Fitting a nanobody to a charged loop surface

How does a binder grip a surface made mostly of polar loops, with acidic and basic side chains close together? Water already solvates these groups well, so each one that is buried needs a suitable partner. Such a site occurs on a Clostridioides protein of the peptidoglycan recognition protein family, and the binder here is a nanobody. Every complex described is a computer model, and every binding outcome is a prediction drawn from those models.

Target sequence: MVDIIKMLTKKKCYPNKNNAKFIVIHETDNEDKGADAKRHAQALNNGNLEASVHYYVDDKVIYQTLDHKDGAWAVGKSYGTALVAGVTNYNSINIEICVNRDGNYTKARQNAIDLTRKLMKDLNISADKVIRHYDAKKNIVLVRCLIIQNYG

Starting nanobody: QVQLQESGGGLVQAGDSLRLSCTTSGSTFRIRSRGWFRQAPGEEREFGASIHRDGFLNYADSVKGRFTISRDNAKNTVYLQMNSLKAEDTAVYYCAARTRGGGLTAESYEYWGQGTQVTVSS

Backbone model:
């Protein structure tokens, strides 16, 4: 598994409000060249993103941006995943796969799978609690996920 | 469908600061990125800075640390704060927007303003 680098922030989170029972897998809303895991972690730490996750994953590296005890701004009414039974910002670990066009997406997805398996073991989360993030309601994150599924 | 209007250009002295504004009108909900390019006399249009709709920022190395891109979404406006200006920053500055994923090159951008002149005297 590629390296996991910590760049933790308290911005855009619910401090100490998370009891992780689910792992939710998302994709970034940014296909731009250079929009990799490091750059997203930096953007979150600078307060420049509208949402947050625990991990950003690209084809070369993983960045952890939130402590597992902190809830992310990743799911719920504003992000559409409130329609998935029982998943909240207070009971999930959120992983974003970077979709930057200069990255190898197949490798990035595999790195996210490897991270997910590690977290399942570490946090005692069963496979049926691993959720892919999509629904019919539109927001920036959900619209991006729906577009990716249509490709394939 | 998307119109861009720059303002804030002018003549300043080296070391001064200047703030450019770019207001967007029309069908703005599809815009994924807005940015600033510049063109010095006799040169090609050069990437300066951009902001993605998700808040992600990019800067050219030549301006990093001196220029700051920001936005006010309520006003559909993007700003370029230019500090510690140098003579080599003299150029026409263009606001640009794109509705698709892209790189940091002019070819990736679909919509352009008319430009605003920035002149930095020594």
């Amino acid at each position: 598994m590629v390296d996991i680098i910590k760049m933790l922030t308290k911005k855009k989170c619910y401090p100490n409000k998370n009891n992780a029972k689910f792992i939710v897998i998302h994709e970034t809303d940014n296909e731009d060249k250079g929009a990799d895991a490091k750059r997203h972690a930096q953007a979150l730490n600078n307060g420049n993103l509208e949402a947050s996750v625990h991990y950003y994953v690209d084809d070369k590296v993983i960045y952890q941006t939130l402590d597992h005890k902190d809830g992310a701004w990743a799911v719920g009414k504003s992000y559409g995943t409130a329609l998935v039974a029982g998943v909240t910002n207070y009971n999930s670990i959120n992983i974003e796969i970077c979709v930057n066009r200069d990255g190898n997406y197949t490798k990035a997805r595999q790195n996210a799978i490897d991270l997910t398996r590690k977290l399942m073991k570490d946090l005692n989360i069963s496979a049926d609690k691993v959720i892919r993030h999509y629904d019919a309601k539109k927001n920036i994150v959900l619209v991006r996920c729906l577009i990716i599924q249509n490709y394939g | 469908q998307v119109q861009l209007q720059e303002s804030g250009g002018g003549l300043v002295q080296a070391g001064d600061s200047l703030r450019l504004s770019c207001t967007t009108s029309g069908s703005t909900f599809r815009i994924r990125s807005r940015g600033w390019f510049r063109q010095a006399p006799g040169e090609e249009r050069e990437f300066g800075a951009s902001i993605h709709r998700d808040g992600f920022l990019n800067y050219a190395d030549s301006v990093k640390g001196r220029f700051t891109i920001s936005r006010d979404n309520a006003k559909n406006t993007v700003y370029l704060q230019m500090n510690s200006l140098k003579a080599e920053d003299t150029a026409v500055y263009y606001c640009a927007a794109r509705t698709r994923g892209g790189g940091l090159t002019a070819e990736s951008y679909e919509y352009w303003g008319q430009g605003t002149q920035v002149t930095v005297s020594s």

Residues are numbered sequentially along each chain, without an antibody numbering scheme. At the start, binder R32, H52 and R53 converge on target D29. Binder R98 and G102 engage target D32, and framework R71 pairs with target E50. Each round modifies the working design, the best so far, and is compared with it.

The first round makes G103D in CDR3, where the glycine only grazes target R101. The replacement is predicted to be beneficial and is kept. D103 rests against target K33, although binder H52 loses its hydrogen bond to the backbone of target D29. An acid plausibly suits a position near lysine and arginine.

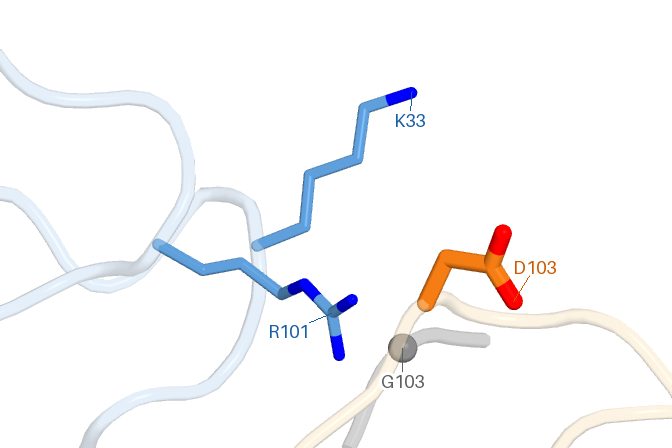
G103D beside target K33 and R101, with the old side chain gray, the new one orange and target residues blue. Only one of the repeated predictions is pictured each time, with dashes for its possible hydrogen bonds; the text goes by what most predictions agree on, which may be fewer bonds.

Next comes D54W in CDR2, where the aspartate shares a backbone hydrogen bond with target E50. Predicted affinity decreases sharply, and D54 stays. No reliable pose emerges, so the cause is uncertain, but an indole may be too bulky where the backbones approach so closely.

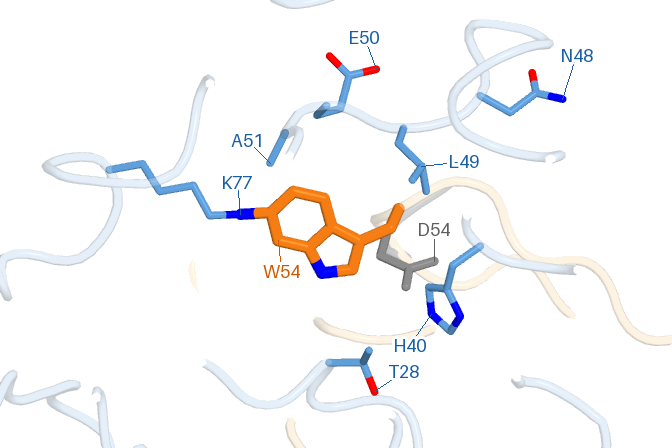
D54W near target H40, N48, L49 and E50.

D103R reverses the charge of the residue lying against target K33. The variant ranks far worse and is dropped. It cannot be placed with confidence, though repulsion from the nearby basic residues would fit the earlier gain with aspartate.

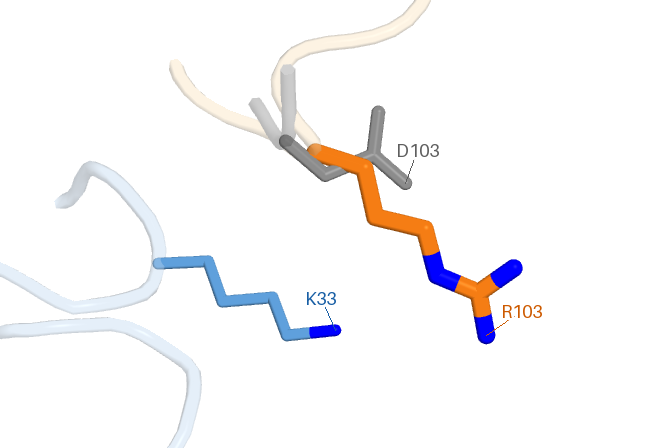
D103R beside target K33, overlaid on the earlier design's pose.

The fourth round combines R53G+F56W+G102S. Binder R53 forms a salt bridge with target D29, F56 lies against target A35, R39 and H40, and the G102 backbone hydrogen-bonds to target D32 and K33. This set underperforms badly in silico and is discarded. With no dependable pose, the lost charge, the larger ring and the added side chain all remain possible causes.

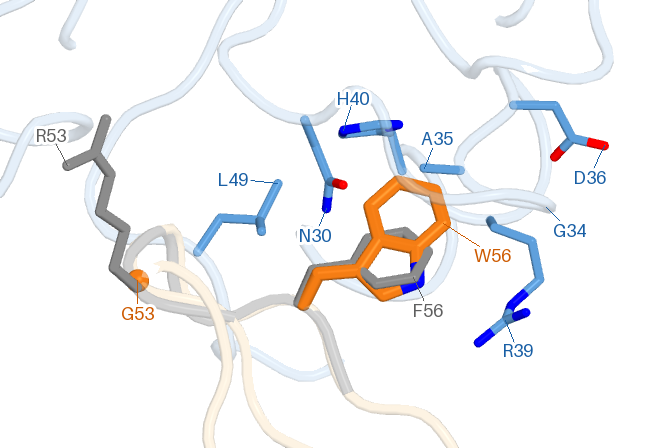
F56W and R53G near target N30, A35, R39 and H40, overlaid on the earlier design's pose.

F56L changes only the ring that lies on target A35, R39 and H40. It is superior by the score and joins the working design. Leucine covers the same residues, while binder H52 regains its bond to target D29 and binder D54 trades its bond with target E50 for one with N30. The smaller side chain probably lets CDR2 settle more closely.

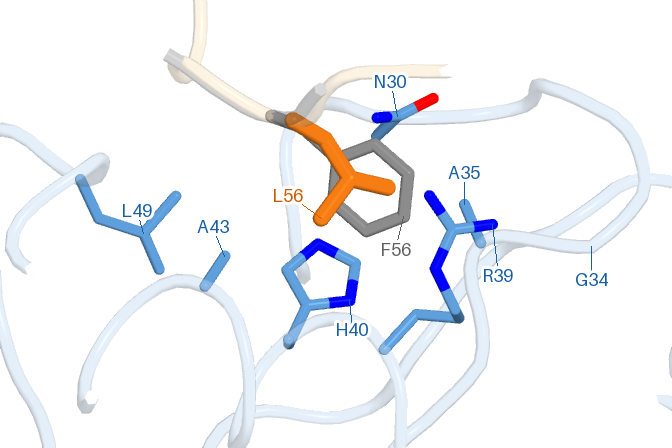
F56L among target A35, R39, H40 and A43.

Then comes H52Y+L57S+G102N. Binder H52 touches target D29 and N30, the L57 backbone bonds to target R39, and G102 still holds target D32 and K33. The combination is predicted to be strongly deleterious and is set aside. It yields no trustworthy pose, and no single replacement can be blamed.

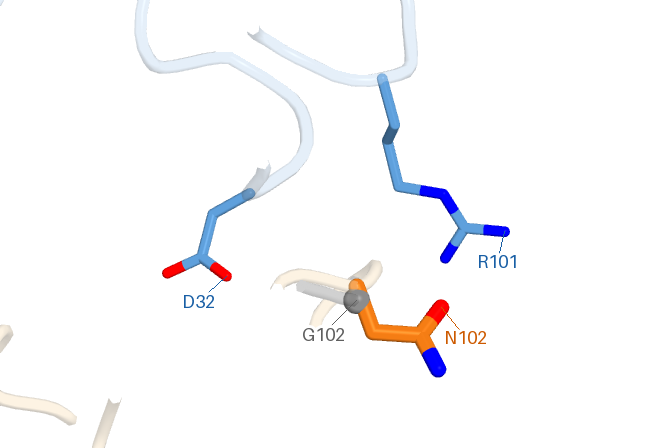
G102N near target D32 and R101, overlaid on the earlier design's pose.

H52T, on its own, replaces the imidazole that packs against target D29 and N30 and bonds to the D29 backbone. It is far inferior by the score, so histidine remains. The pose is uncertain, but a short, branched threonine may be unable to cover the surface that the ring covers.

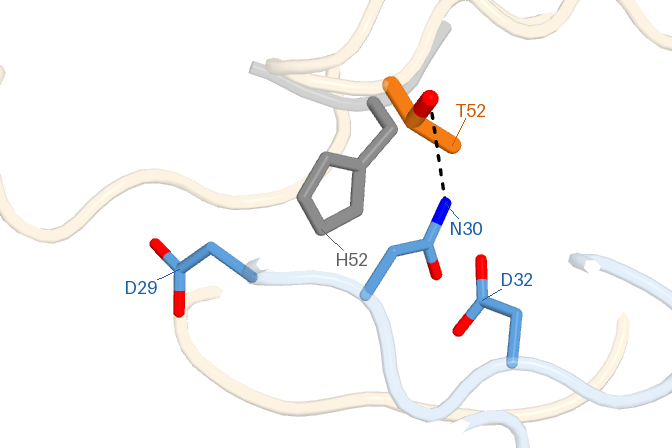
H52T beside target D29, N30 and D32.

Round eight makes G102D, at the glycine whose backbone meets target D32 and K33. Predicted affinity decreases steeply, and glycine is retained. No convincing complex is found. There may be little room for a side chain here, and a carboxylate would also sit near target E31 and D32.

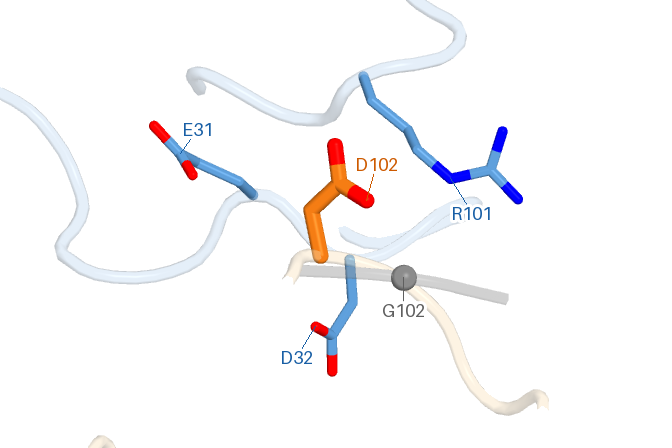
G102D near target E31, D32 and R101.

L104F alters a CDR3 leucine that has no lasting contact with the target. The variant outperforms the working design in silico and succeeds it. F104 packs against target D32 and K33, suggesting that the ring reaches surface the leucine misses. Even charged residues offer methylene groups for such packing.

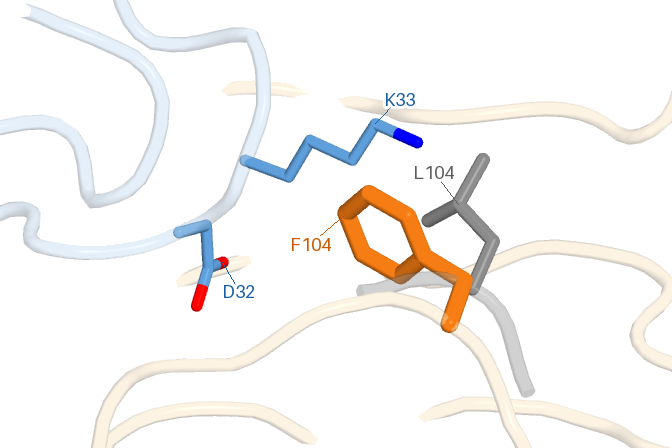
L104F beside target D32 and K33.

H52F+L57M changes the histidine on target D29 and N30 and the leucine whose backbone bonds to target R39. The pair ranks better, and both are carried forward. F52 keeps the packing without the hydrogen bond, while M57 keeps the backbone bond and touches target N48. Elsewhere, binder N58 bonds to target D32, binder R100 pairs with target E31, and binder L56 leaves target A35. The credit cannot be divided, but alongside the threonine result this suggests that a ring matters more than polarity at binder position 52.

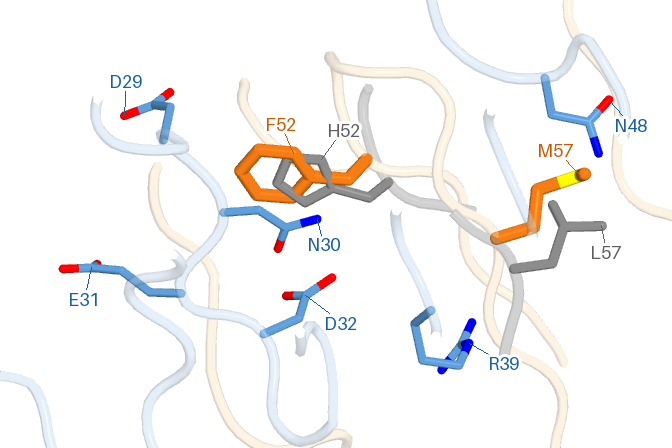
H52F and L57M with target D29, N30, R39 and N48.

D54N removes the charge from a side chain now hydrogen-bonded to target N30 and H40. It is predicted to be neutral and is not adopted. Asparagine keeps those bonds and restores the backbone bond to target E50, and binder L56 returns to target A35. The position seems to need a compact hydrogen-bonding group, charged or not.

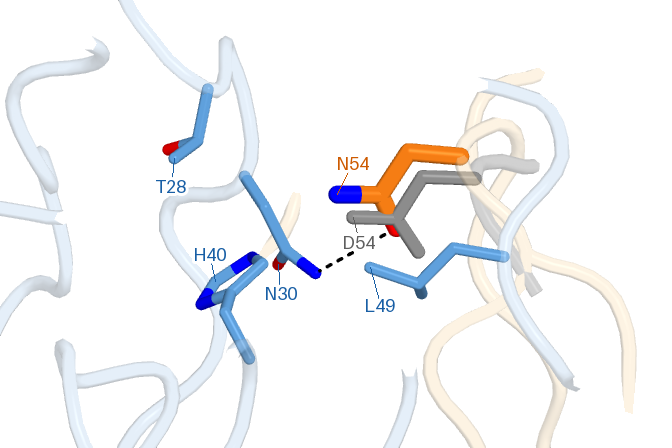
D54N with target T28, N30, H40 and L49.

Round twelve makes R53Q+D54N+S108E. By now binder R53 merely brushes target E50, D54 bonds to target N30 and H40, and S108 has no stable contact. Predicted affinity increases, and all three enter the working design. Q53 remains marginal, N54 behaves as before, and E108 forms a salt bridge with target R101. That bridge is a plausible source of the gain, since D54N alone is neutral, but no variant separates S108E from R53Q.

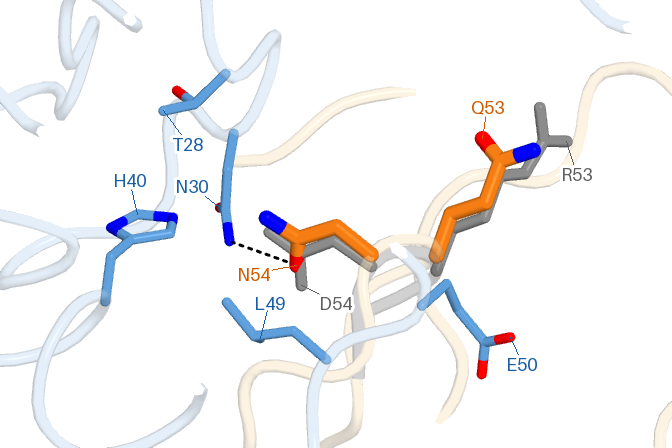
D54N and R53Q near target N30, H40, L49 and E50.

In L56R+R98L+R100F, the binder gives up the leucine on target A35, R39 and H40, the arginine paired with target D32, and an arginine close to the like charge of target R101. The result ranks much worse and is not kept. No pose is credible. Any relief of repulsion may be outweighed by losing the salt bridge or by placing a positive charge beside target R39.

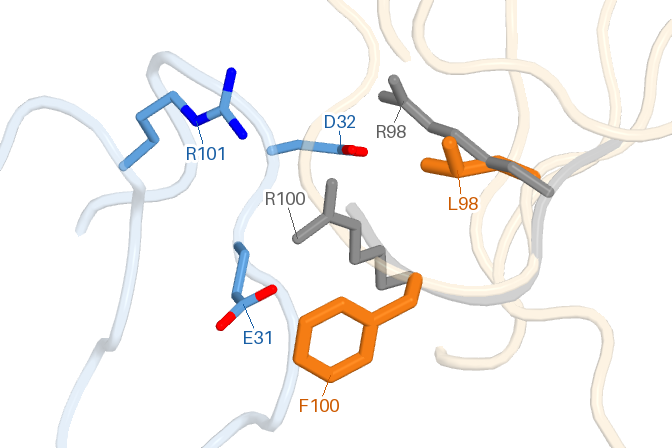
R100F and R98L near target E31, D32 and R101, overlaid on the earlier design's pose.

G102A adds just a methyl group to the glycine bonded to target D32 and K33. It underperforms by a wide margin in silico, and glycine stays. A102 touches target E31, D32 and R101 and keeps the bond to K33, but the bond to D32 disappears, as does the bridge from binder E108 to target R101. Binder R32 and F52 gain contacts, apparently without compensating. Even a methyl seems enough to displace this loop.

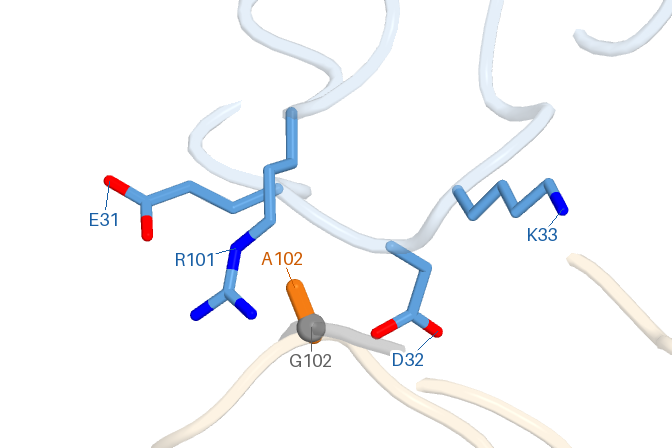
G102A among target E31, D32, K33 and R101.

R98I+G102R+D103W replaces the arginine paired with target D32, the same glycine, and the aspartate that now forms a salt bridge with target R101. The set is predicted to be highly deleterious and is rejected. No firm pose is available to apportion the loss, though it agrees with every other variant lacking G102.

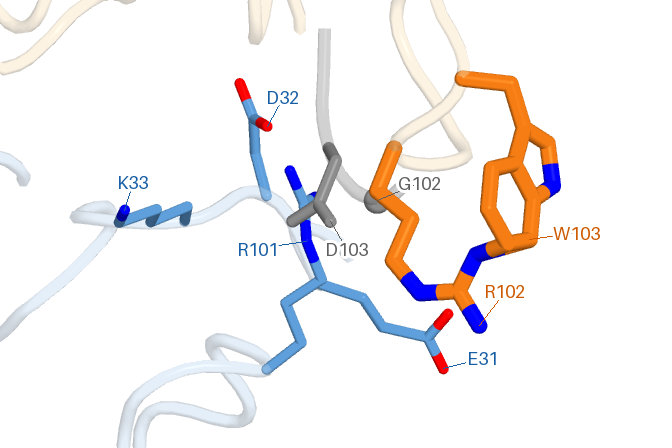
G102R and D103W near target E31, D32, K33 and R101.

The best design overall is that of round twelve, carrying H52F+R53Q+D54N+F56L+L57M+G103D+L104F+S108E. It ranks far better than the starting nanobody, and its interface is predicted with confidence.

Final nanobody: QVQLQESGGGLVQAGDSLRLSCTTSGSTFRIRSRGWFRQAPGEEREFGASIFQNGLMNYADSVKGRFTISRDNAKNTVYLQMNSLKAEDTAVYYCAARTRGGDFTAEEYEYWGQGTQVTVSS

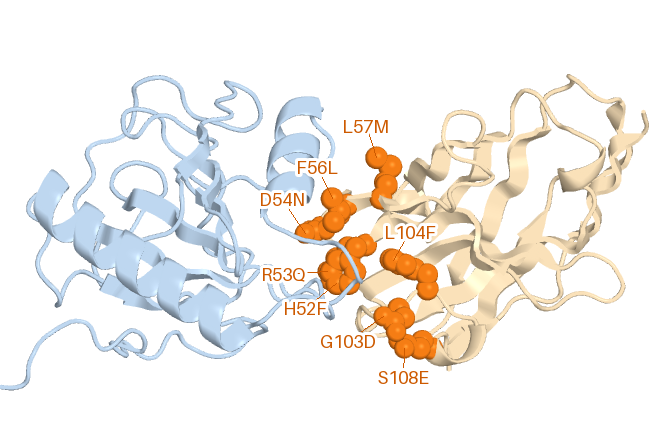
The whole final complex, with the target pale blue, the binder pale orange and the side chains that differ from the start as orange spheres.

The predictions favor a binder whose CDR3 lies close along target D32 and K33, with glycine at binder position 102 and an aromatic ring at 104. They favor acids at binder 103 and 108 facing target R101, and the final model retains binder R98 against target D32 and binder R71 against target E50, although neither is tested alone. In CDR2, they favor a ring such as phenylalanine at 52 over target D29 and N30, aspartate or asparagine at 54 bonding to target N30 and H40, and leucine at 56 against target A35, R39 and H40, with binder M57 and N58 adding hydrogen bonds to target R39. They disfavor threonine at binder 52, tryptophan at 54, arginine at 103 and any side chain at 102.